Reading a minibinder's interface with a four helix bundle protein

The target is a four helix bundle protein from an unclassified Mesorhizobium.

Target sequence: MNQQFKIQTLFRRLGRLGGMAWCIELHRRSLLSASWFSRRRDRLGTSALHNIAILTGLKISRFLERTAWRHLAQRQARTMLEAEQKSLYVIAAIFARPKTMQDGDVSEIVASVAKFKGRLGELLGKVGR

Starting binder: FRELLDRARTRMYRFIRRNGFSPETTELIEFLFDVSVDTLLRLYERFERRRSPDERALIVAFVLALIRAIDGEPFDDRDWRILRIVRRLL

Co-folded model of the target and the binder:
Amino acid sequence: MNQQFKIQTLFRRLGRLGGMAWCIELHRRSLLSASWFSRRRDRLGTSALHNIAILTGLKISRFLERTAWRHLAQRQARTMLEAEQKSLYVIAAIFARPKTMQDGDVSEIVASVAKFKGRLGELLGKVGR
Amino acid sequence: FRELLDRARTRMYRFIRRNGFSPETTELIEFLFDVSVDTLLRLYERFERRRSPDERALIVAFVLALIRAIDGEPFDDRDWRILRIVRRLL
Repeated sequence: MNQQFKIQTLFRRLGRLGGMAWCIELHRRSLLSASWFSRRRDRLGTSALHNIAILTGLKISRFLERTAWRHLAQRQARTMLEAEQKSLYVIAAIFARPKTMQDGDVSEIVASVAKFKGRLGELLGKVGR
Repeated sequence: FRELLDRARTRMYRFIRRNGFSPETTELIEFLFDVSVDTLLRLYERFERRRSPDERALIVAFVLALIRAIDGEPFDDRDWRILRIVRRLL
């Protein structure tokens, strides 16, 4: 419990520093890391120590990927550019990942973008007069 | 290019039906897709006006990768790199 809360807090702080692009990059890197460990898991040899390291790395990478995904999903887009970045990445991730996401995860992501719809109206009114 | 995006939209509805998403989730996926399509169309038209065939080809490649992913072929590393480049063009 405390470990999950500390990691979520760290992701939140990192996201503030870098914005939407950073949230996307954190998730992308963790996804690719998990994929790398998954491929190595399919090729395990006879060394018990090596196998344990690969399985542990896979477990950690999958945890980080899910955490980064949750944080990305909850992050409000602050500008139109951020909304476009989020929409493009999220739609690609929904279609392109080999594992089907749970319905709740998809709904959470889209709800955060839908909430931004009113925000976008405010931003456009400010810029466009 | 619009025809390609229309093809992707048709495939999106097939994907939604295959996964059995609730009506609420379906509407939200449609919203995300509509924002993304509008973004990609504006980007394509920008590089069309600039006579920038390389950037247009990347945008087409990304939409083709989306269509393949909708049909069950996950992104490989190259497809993720194309997405990253397209995002930078925004």

Every binding verdict here rests on scoring computed structures, so neither structures nor outcomes are measured.

Is swapping the binder's methionine 12 to lysine and aspartate 38 to serine better, worse or a tie? Met12 rests on target Phe95, while Asp38 has no steady partner. The prediction is a tie, so the starting design remains the running best. Lys12 still meets Phe95, probably through its long carbon stem, and Ser38 touches target Val127.

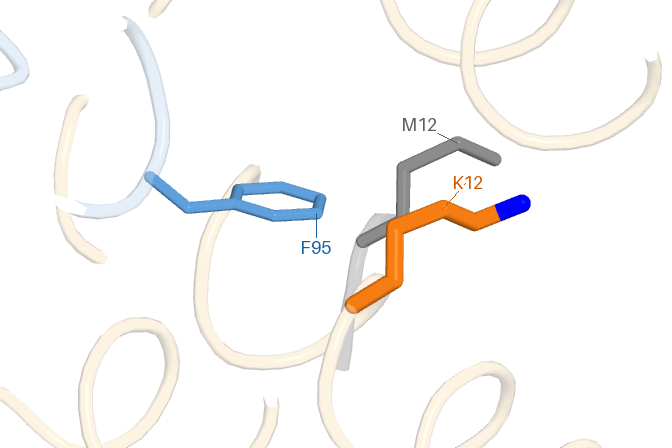
Methionine 12 to lysine beside target Phe95, with the old side chain gray, the new one orange and target residues blue. Only one of the repeated predictions is pictured each time, with dashes for its possible hydrogen bonds; only those that persist from model to model count as bonds in the text.

Would you regret ordering leucine 28 to phenylalanine with leucine 83 to tryptophan? Leu28 contacts target Val110, and Leu83 target Leu88 and Tyr89. Not really; predicted binding is unchanged. Phe28 shifts to target Val113, Phe116 and Lys117, and Trp83 adds target Ile24. Contacts with target Ala96 fade, so the bulk may simply trade one fit for another.

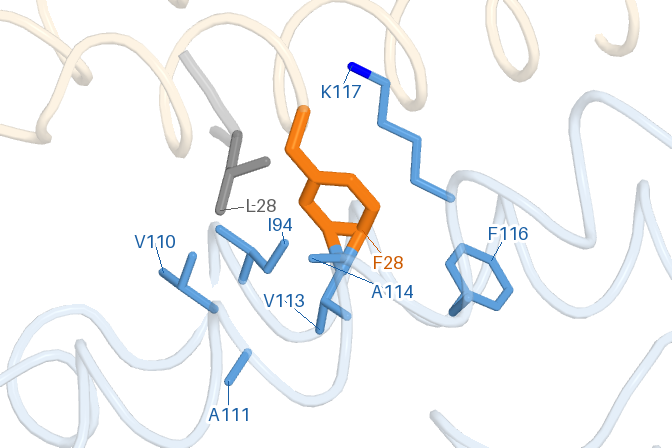
Leucine 28 to phenylalanine near target Val110, Val113, Phe116 and Lys117.

What do methionine 12 to lysine, isoleucine 70 to alanine and aspartate 71 to alanine do together? Met12 and Ile70 both touch target Phe95; Asp71 has no lasting target contact. They weaken predicted binding drastically, leaving no reliable pose. Lys12 has already been tolerated, so suspicion falls on the alanines or the combination.

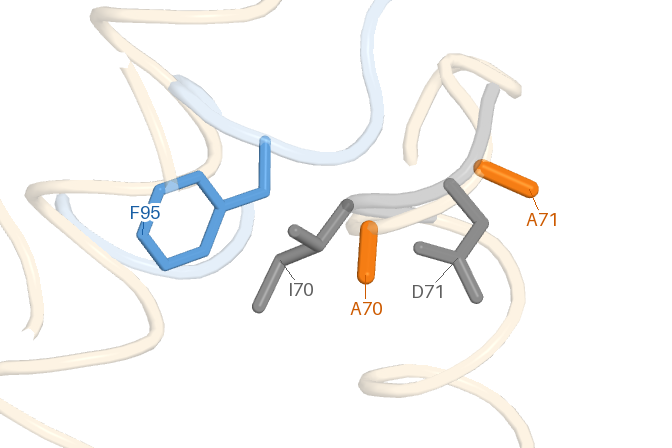
Isoleucine 70 and aspartate 71 to alanine near target Phe95, with the mutant laid onto the earlier pose.

Would threonine 25 to methionine with leucine 90 to methionine disrupt binding? Thr25 grazes target Ser107, and Leu90 lies against target Leu81, Glu84 and Gln85. No, predicted binding improves, and this mutant becomes the running best. Met90 keeps the same partners, while Met25 reaches target Ile94, Met101 and Val106. A longer, oily side chain plausibly suits that nonpolar patch, though neither swap is tested alone.

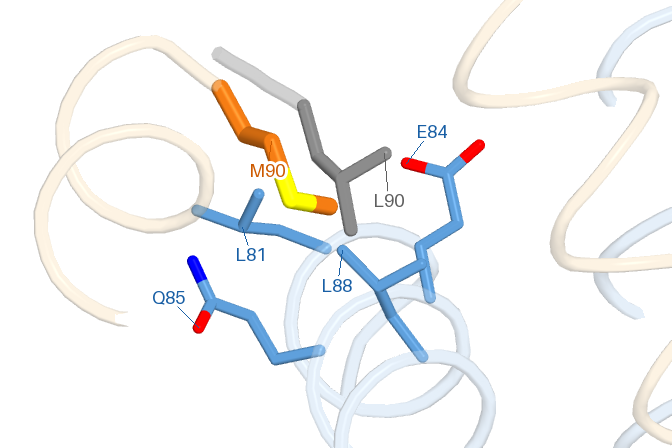
Leucine 90 to methionine beside target Leu81, Glu84, Gln85 and Leu88.

Is the effect of phenylalanine 15 to tryptophan with methionine 90 to aspartate positive, negative or null? Phe15 contacts target Ile94, Phe95 and Pro98; Met90 covers target Leu81, Glu84 and Gln85. Null, in the prediction. Trp15 trades Pro98 for target Val106, and Asp90 keeps Leu81 but sits near the like-charged Glu84. New packing by binder Phe21 may offset that repulsion.

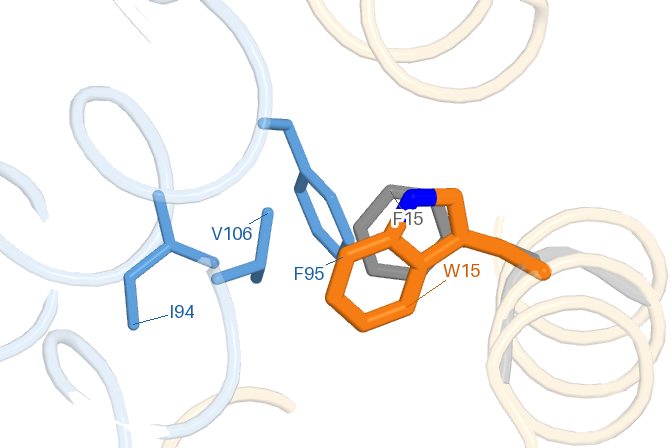
Phenylalanine 15 to tryptophan beside target Ile94, Phe95 and Val106, with the old binder laid onto the new pose.

Does a mutant with serine 22 to glycine, aspartate 38 to serine and isoleucine 70 to alanine match, exceed or fall short of the running best? Ser22 brushes target Val106, Asp38 now lies near target Glu84, and Ile70 touches target Phe95. It exceeds it in predicted binding, and all three swaps carry forward. Gly22 has no steady partner, Ser38 skims target Leu123 and Leu124, and Ala70 still meets Phe95. Removing a negative charge near Glu84 may help, although Ser38 was also in an earlier tie. Ala70 alone seems unlikely to explain the earlier collapse.

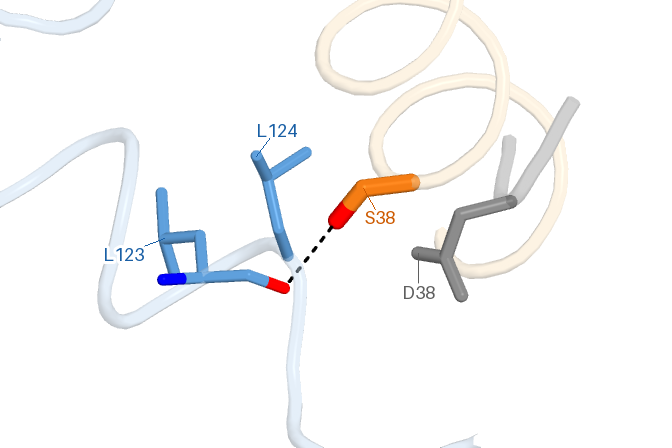
Aspartate 38 to serine near target Leu123 and Leu124.

Are leucine 32 to tyrosine, phenylalanine 33 to leucine and aspartate 34 to glutamine together better, worse or a tie? On the target, binder Leu32 contacts Ser87, Val90 and Ile91, Phe33 contacts Ile91 and Phe95, and Asp34 touches Leu124 and forms a salt bridge with Arg129. Worse, by prediction. Tyr32 adds target Val113, but Leu33 only grazes Ile91 and Gln34 loses both partners. Thinner cover over Ile91 and Phe95 is one plausible cost.

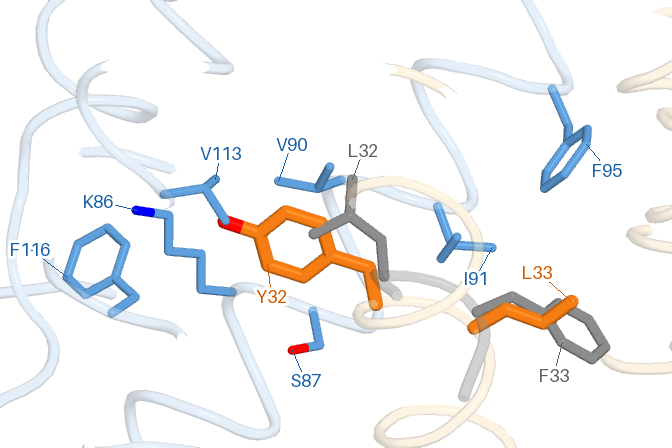
Leucine 32 to tyrosine and phenylalanine 33 to leucine near target Ser87, Val90, Ile91, Phe95 and Val113.

Would you regret ordering phenylalanine 33 to histidine, arginine 42 to tyrosine and aspartate 77 to glutamate? Phe33 covers target Ile91 and Phe95, Arg42 pairs with target Glu84, and Asp77 touches target Leu32 and pairs with target Arg39. Probably; predicted binding is far worse, with no trustworthy pose. A polar ring on an oily surface and a lost charge pair could both contribute.

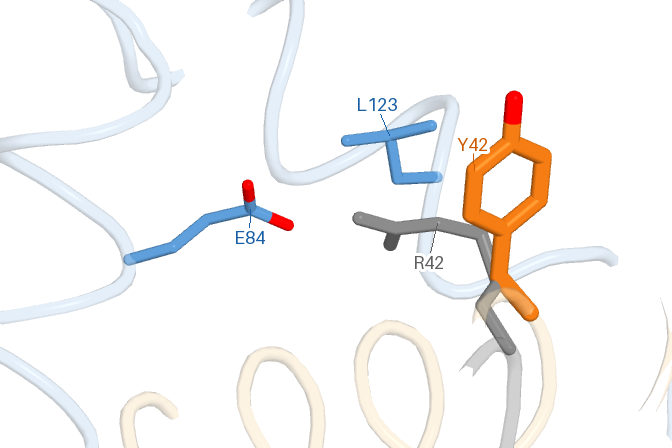
Arginine 42 to tyrosine near target Glu84 and Leu123, with the mutant laid onto the earlier pose.

What do threonine 26 to alanine and leucine 64 to glutamate do to binding? Neither old residue touches the target steadily. They weaken predicted binding. The replacements make no steady contact either, so direct contacts do not explain it. Binder Asp77 and Trp80 lose target partners, perhaps because the new charge unsettles the binder's own fold.

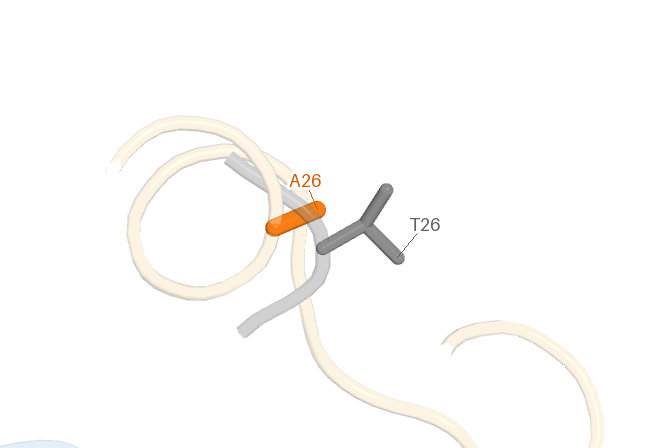
Threonine 26 to alanine, with no target residue close enough to draw.

Would leucine 32 to glutamine with methionine 90 to glutamine disrupt binding? Binder Leu32 sits on target Ser87, Val90 and Ile91, and Met90 on target Leu81, Glu84 and Gln85. Yes, modelled binding weakens. Gln32 hydrogen bonds to Ser87 but loses Ile91, and Gln90 keeps only Leu81. Since a polar aspartate was tolerated at 90, position 32 is the likelier cause.

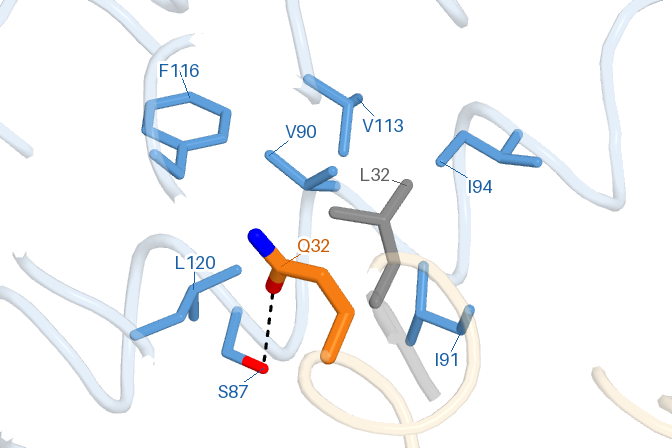
Leucine 32 to glutamine near target Ser87, Val90 and Ile91.

Is the effect of aspartate 34 to asparagine with aspartate 77 to glutamate positive, negative or null? Asp34 pairs with target Arg129 and Asp77 with target Arg39. The computed effect is null. Both salt bridges vanish, while Asn34 stays on target Leu124 and Glu77 on target Leu32. These bridges appear dispensable, which points to positions 33 and 42 in the collapse that included Glu77.

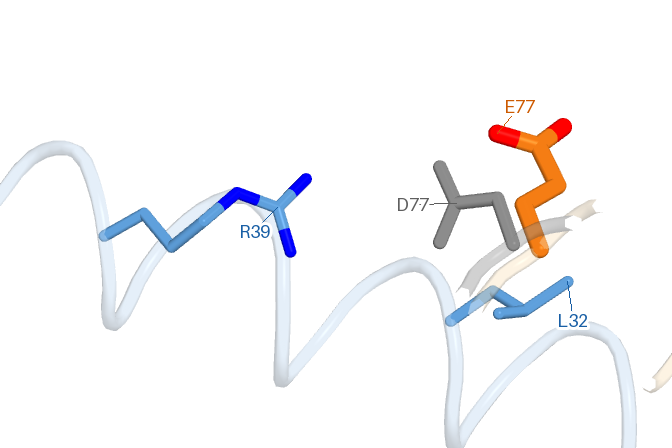
Aspartate 77 to glutamate beside target Leu32 and Arg39.

Does a mutant with leucine 40 to glycine, leucine 66 to lysine and arginine 84 to valine match, exceed or fall short of the running best? On the target, Leu40 touches Leu88, Leu66 touches Ala92 and Phe95, and Arg84 touches Glu25 and Arg28. Its predicted binding falls short. Gly40 loses Leu88, Lys66 loses Ala92 and Val84 loses Glu25. Binder Ser36 also drops its hydrogen bonds to the target backbone, possibly because glycine loosens its helix.

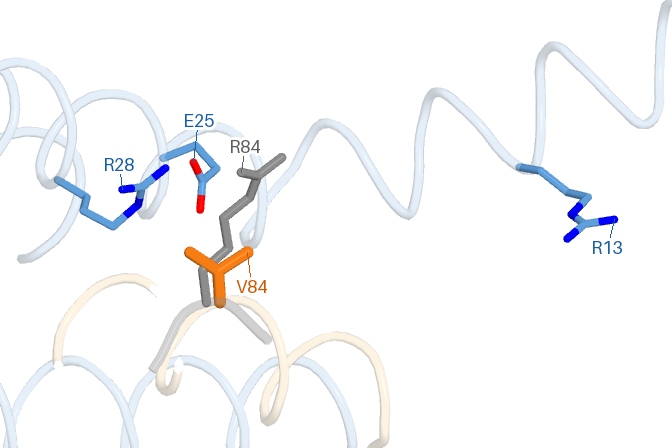
Arginine 84 to valine near target Arg13, Glu25 and Arg28.

Are phenylalanine 15 to leucine, leucine 32 to phenylalanine and valine 86 to leucine together better, worse or a tie? On the target, Phe15 contacts Ile94, Phe95 and Pro98, binder Leu32 contacts Ser87, Val90 and Ile91, and Val86 grazes Leu88. The prediction is worse. Leu15 loses Ile94 and Leu86 has no steady partner. Phe32 adds target Val113, Phe116 and Leu120, yet binder Met25 and Leu28 lose contacts, suggesting that the ring displaces its neighbours.

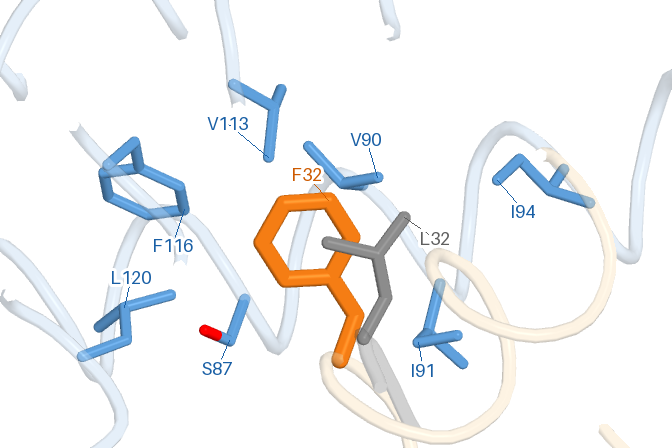
Leucine 32 to phenylalanine among target Ser87, Val90, Ile91, Val113, Phe116 and Leu120.

Would you regret ordering glutamate 24 to methionine with arginine 42 to aspartate? Glu24 brushes target Val106, and Arg42 forms a salt bridge with target Glu84. Probably; predicted binding gets worse. Neither replacement holds a target contact. Aspartate cannot pair with another acid, so the lost bridge is a plausible cause.

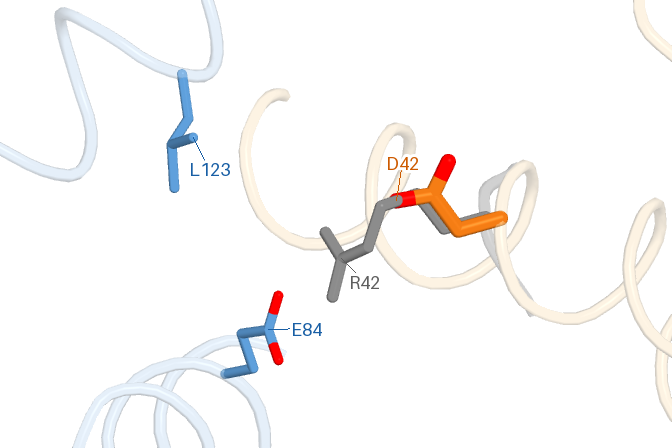
Arginine 42 to aspartate near target Glu84 and Leu123.

What do phenylalanine 31 to valine and leucine 40 to isoleucine do to binding? Phe31 lies on target Lys117 and Leu120, and Leu40 on target Leu88. Nothing notable; predicted binding holds steady. Val31 keeps Leu120 and Ile40 keeps Leu88, so these nonpolar substitutes seem sufficient. Binder Met25 leaves its patch while binder Phe21 gains contacts nearby, perhaps compensating.

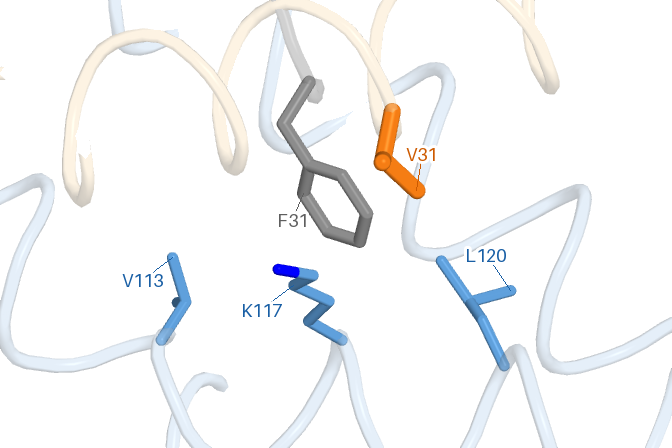
Phenylalanine 31 to valine near target Val113, Lys117 and Leu120.

Would phenylalanine 21 to tryptophan, aspartate 34 to asparagine and arginine 88 to tyrosine disrupt binding? Phe21 skims target Pro98, Asp34 meets target Leu124 and Arg129, and Arg88 has no steady partner. No, predicted binding looks undisturbed. Trp21 settles on target Ile94 and Pro98, Tyr88 stays clear, and Asn34 keeps Leu124. Again the Arg129 bridge seems optional.

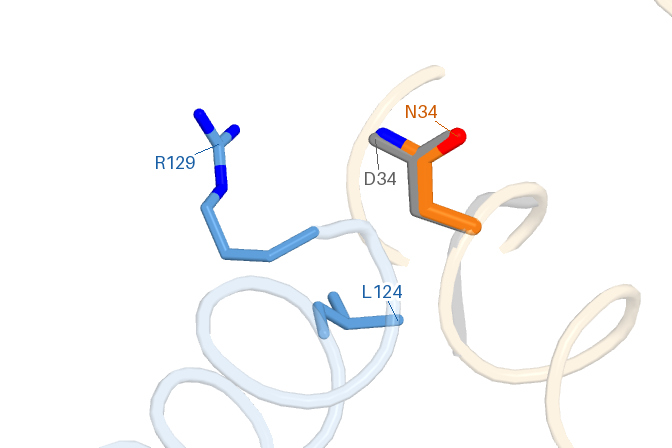
Aspartate 34 to asparagine beside target Leu124 and Arg129.

Is the effect of glutamate 24 to phenylalanine with arginine 87 to tyrosine positive, negative or null? Glu24 grazes target Val106; Arg87 touches target Ile24, pairs with target Glu25 and hydrogen bonds to target Gln85. Negative, as predicted. Phe24 only brushes target Ser107. Tyr87 replaces the salt bridge with a hydrogen bond and keeps just the backbone bond to Gln85, probably a poorer arrangement. However, both mutants lacking Glu24 fare worse, so that loss may matter too.

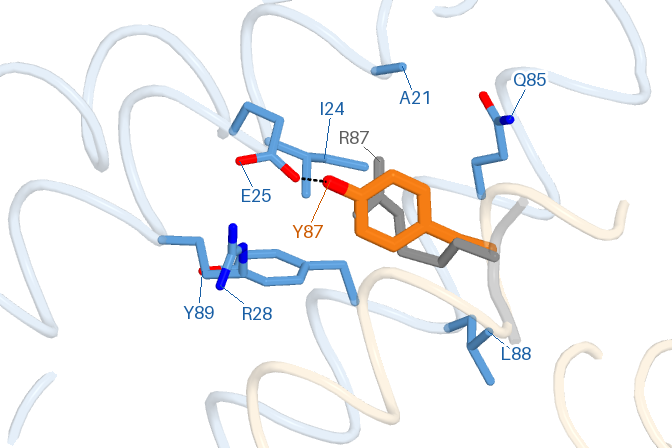
Arginine 87 to tyrosine near target Ile24, Glu25 and Gln85.

Does phenylalanine 62 to tryptophan with arginine 84 to asparagine match, exceed or fall short of the running best? Phe62 contacts target Leu88 and Ala92, and Arg84 lies along target Glu25 and the like-charged Arg28. It falls short in modelled binding. Trp62 loses Leu88, and Asn84 hardly reaches either partner. Arginine's reach may outweigh its repulsion, though the larger ring could also be responsible.

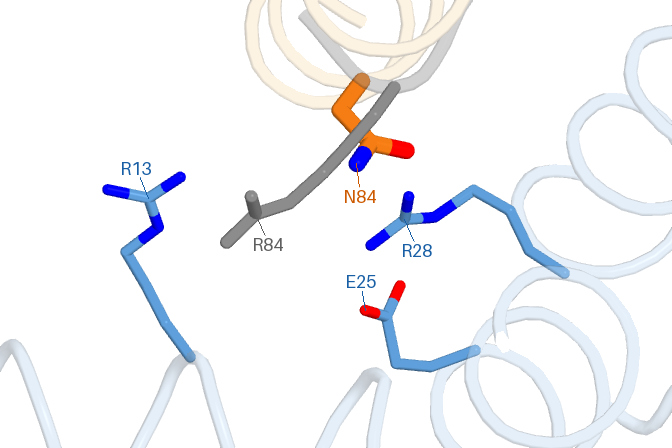
Arginine 84 to asparagine near target Arg13, Glu25 and Arg28.

The best design overall carries serine 22 to glycine, threonine 25 to methionine, aspartate 38 to serine, isoleucine 70 to alanine and leucine 90 to methionine. It is predicted to bind better than the start, with a confidently modelled interface.

Final binder: FRELLDRARTRMYRFIRRNGFGPEMTELIEFLFDVSVSTLLRLYERFERRRSPDERALIVAFVLALIRAADGEPFDDRDWRILRIVRRLM

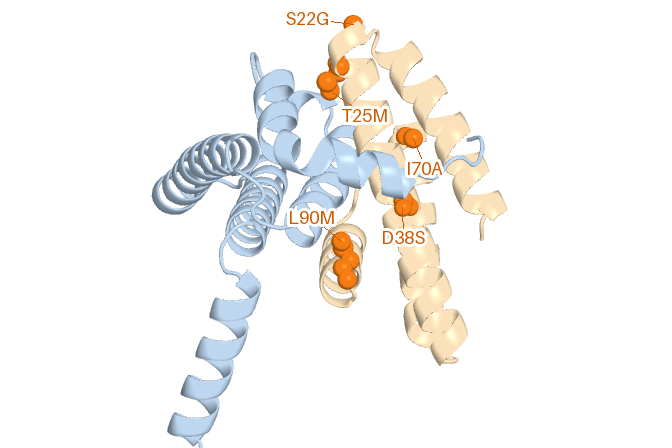
The final complex, with the target pale blue, the binder pale orange and side chains that differ from the start as orange spheres.

Because the swaps come in groups, lessons about single positions are inferences. The predictions favor nonpolar cover along the target helix from Ser87 to Phe95: an aromatic ring at binder position 15, leucine at 32 and 66, phenylalanine at 33 and 62, and leucine or isoleucine at 40. Methionine at 25 extends that cover toward target Met101 and Val106.

Around this core, they favor binder Arg42 opposite target Glu84, binder Arg84 and Arg87 near target Glu25, and a small neutral residue at 38. The salt bridges from binder positions 34 and 77 look optional. They disfavor aromatic or polar replacements at 32, giving up the phenylalanine at 33, and glycine at 40. Changes to binder Glu24, Thr26, Leu64 and Asp71 also call for caution, since each appears only in mutants with weaker predicted binding despite making little or no target contact.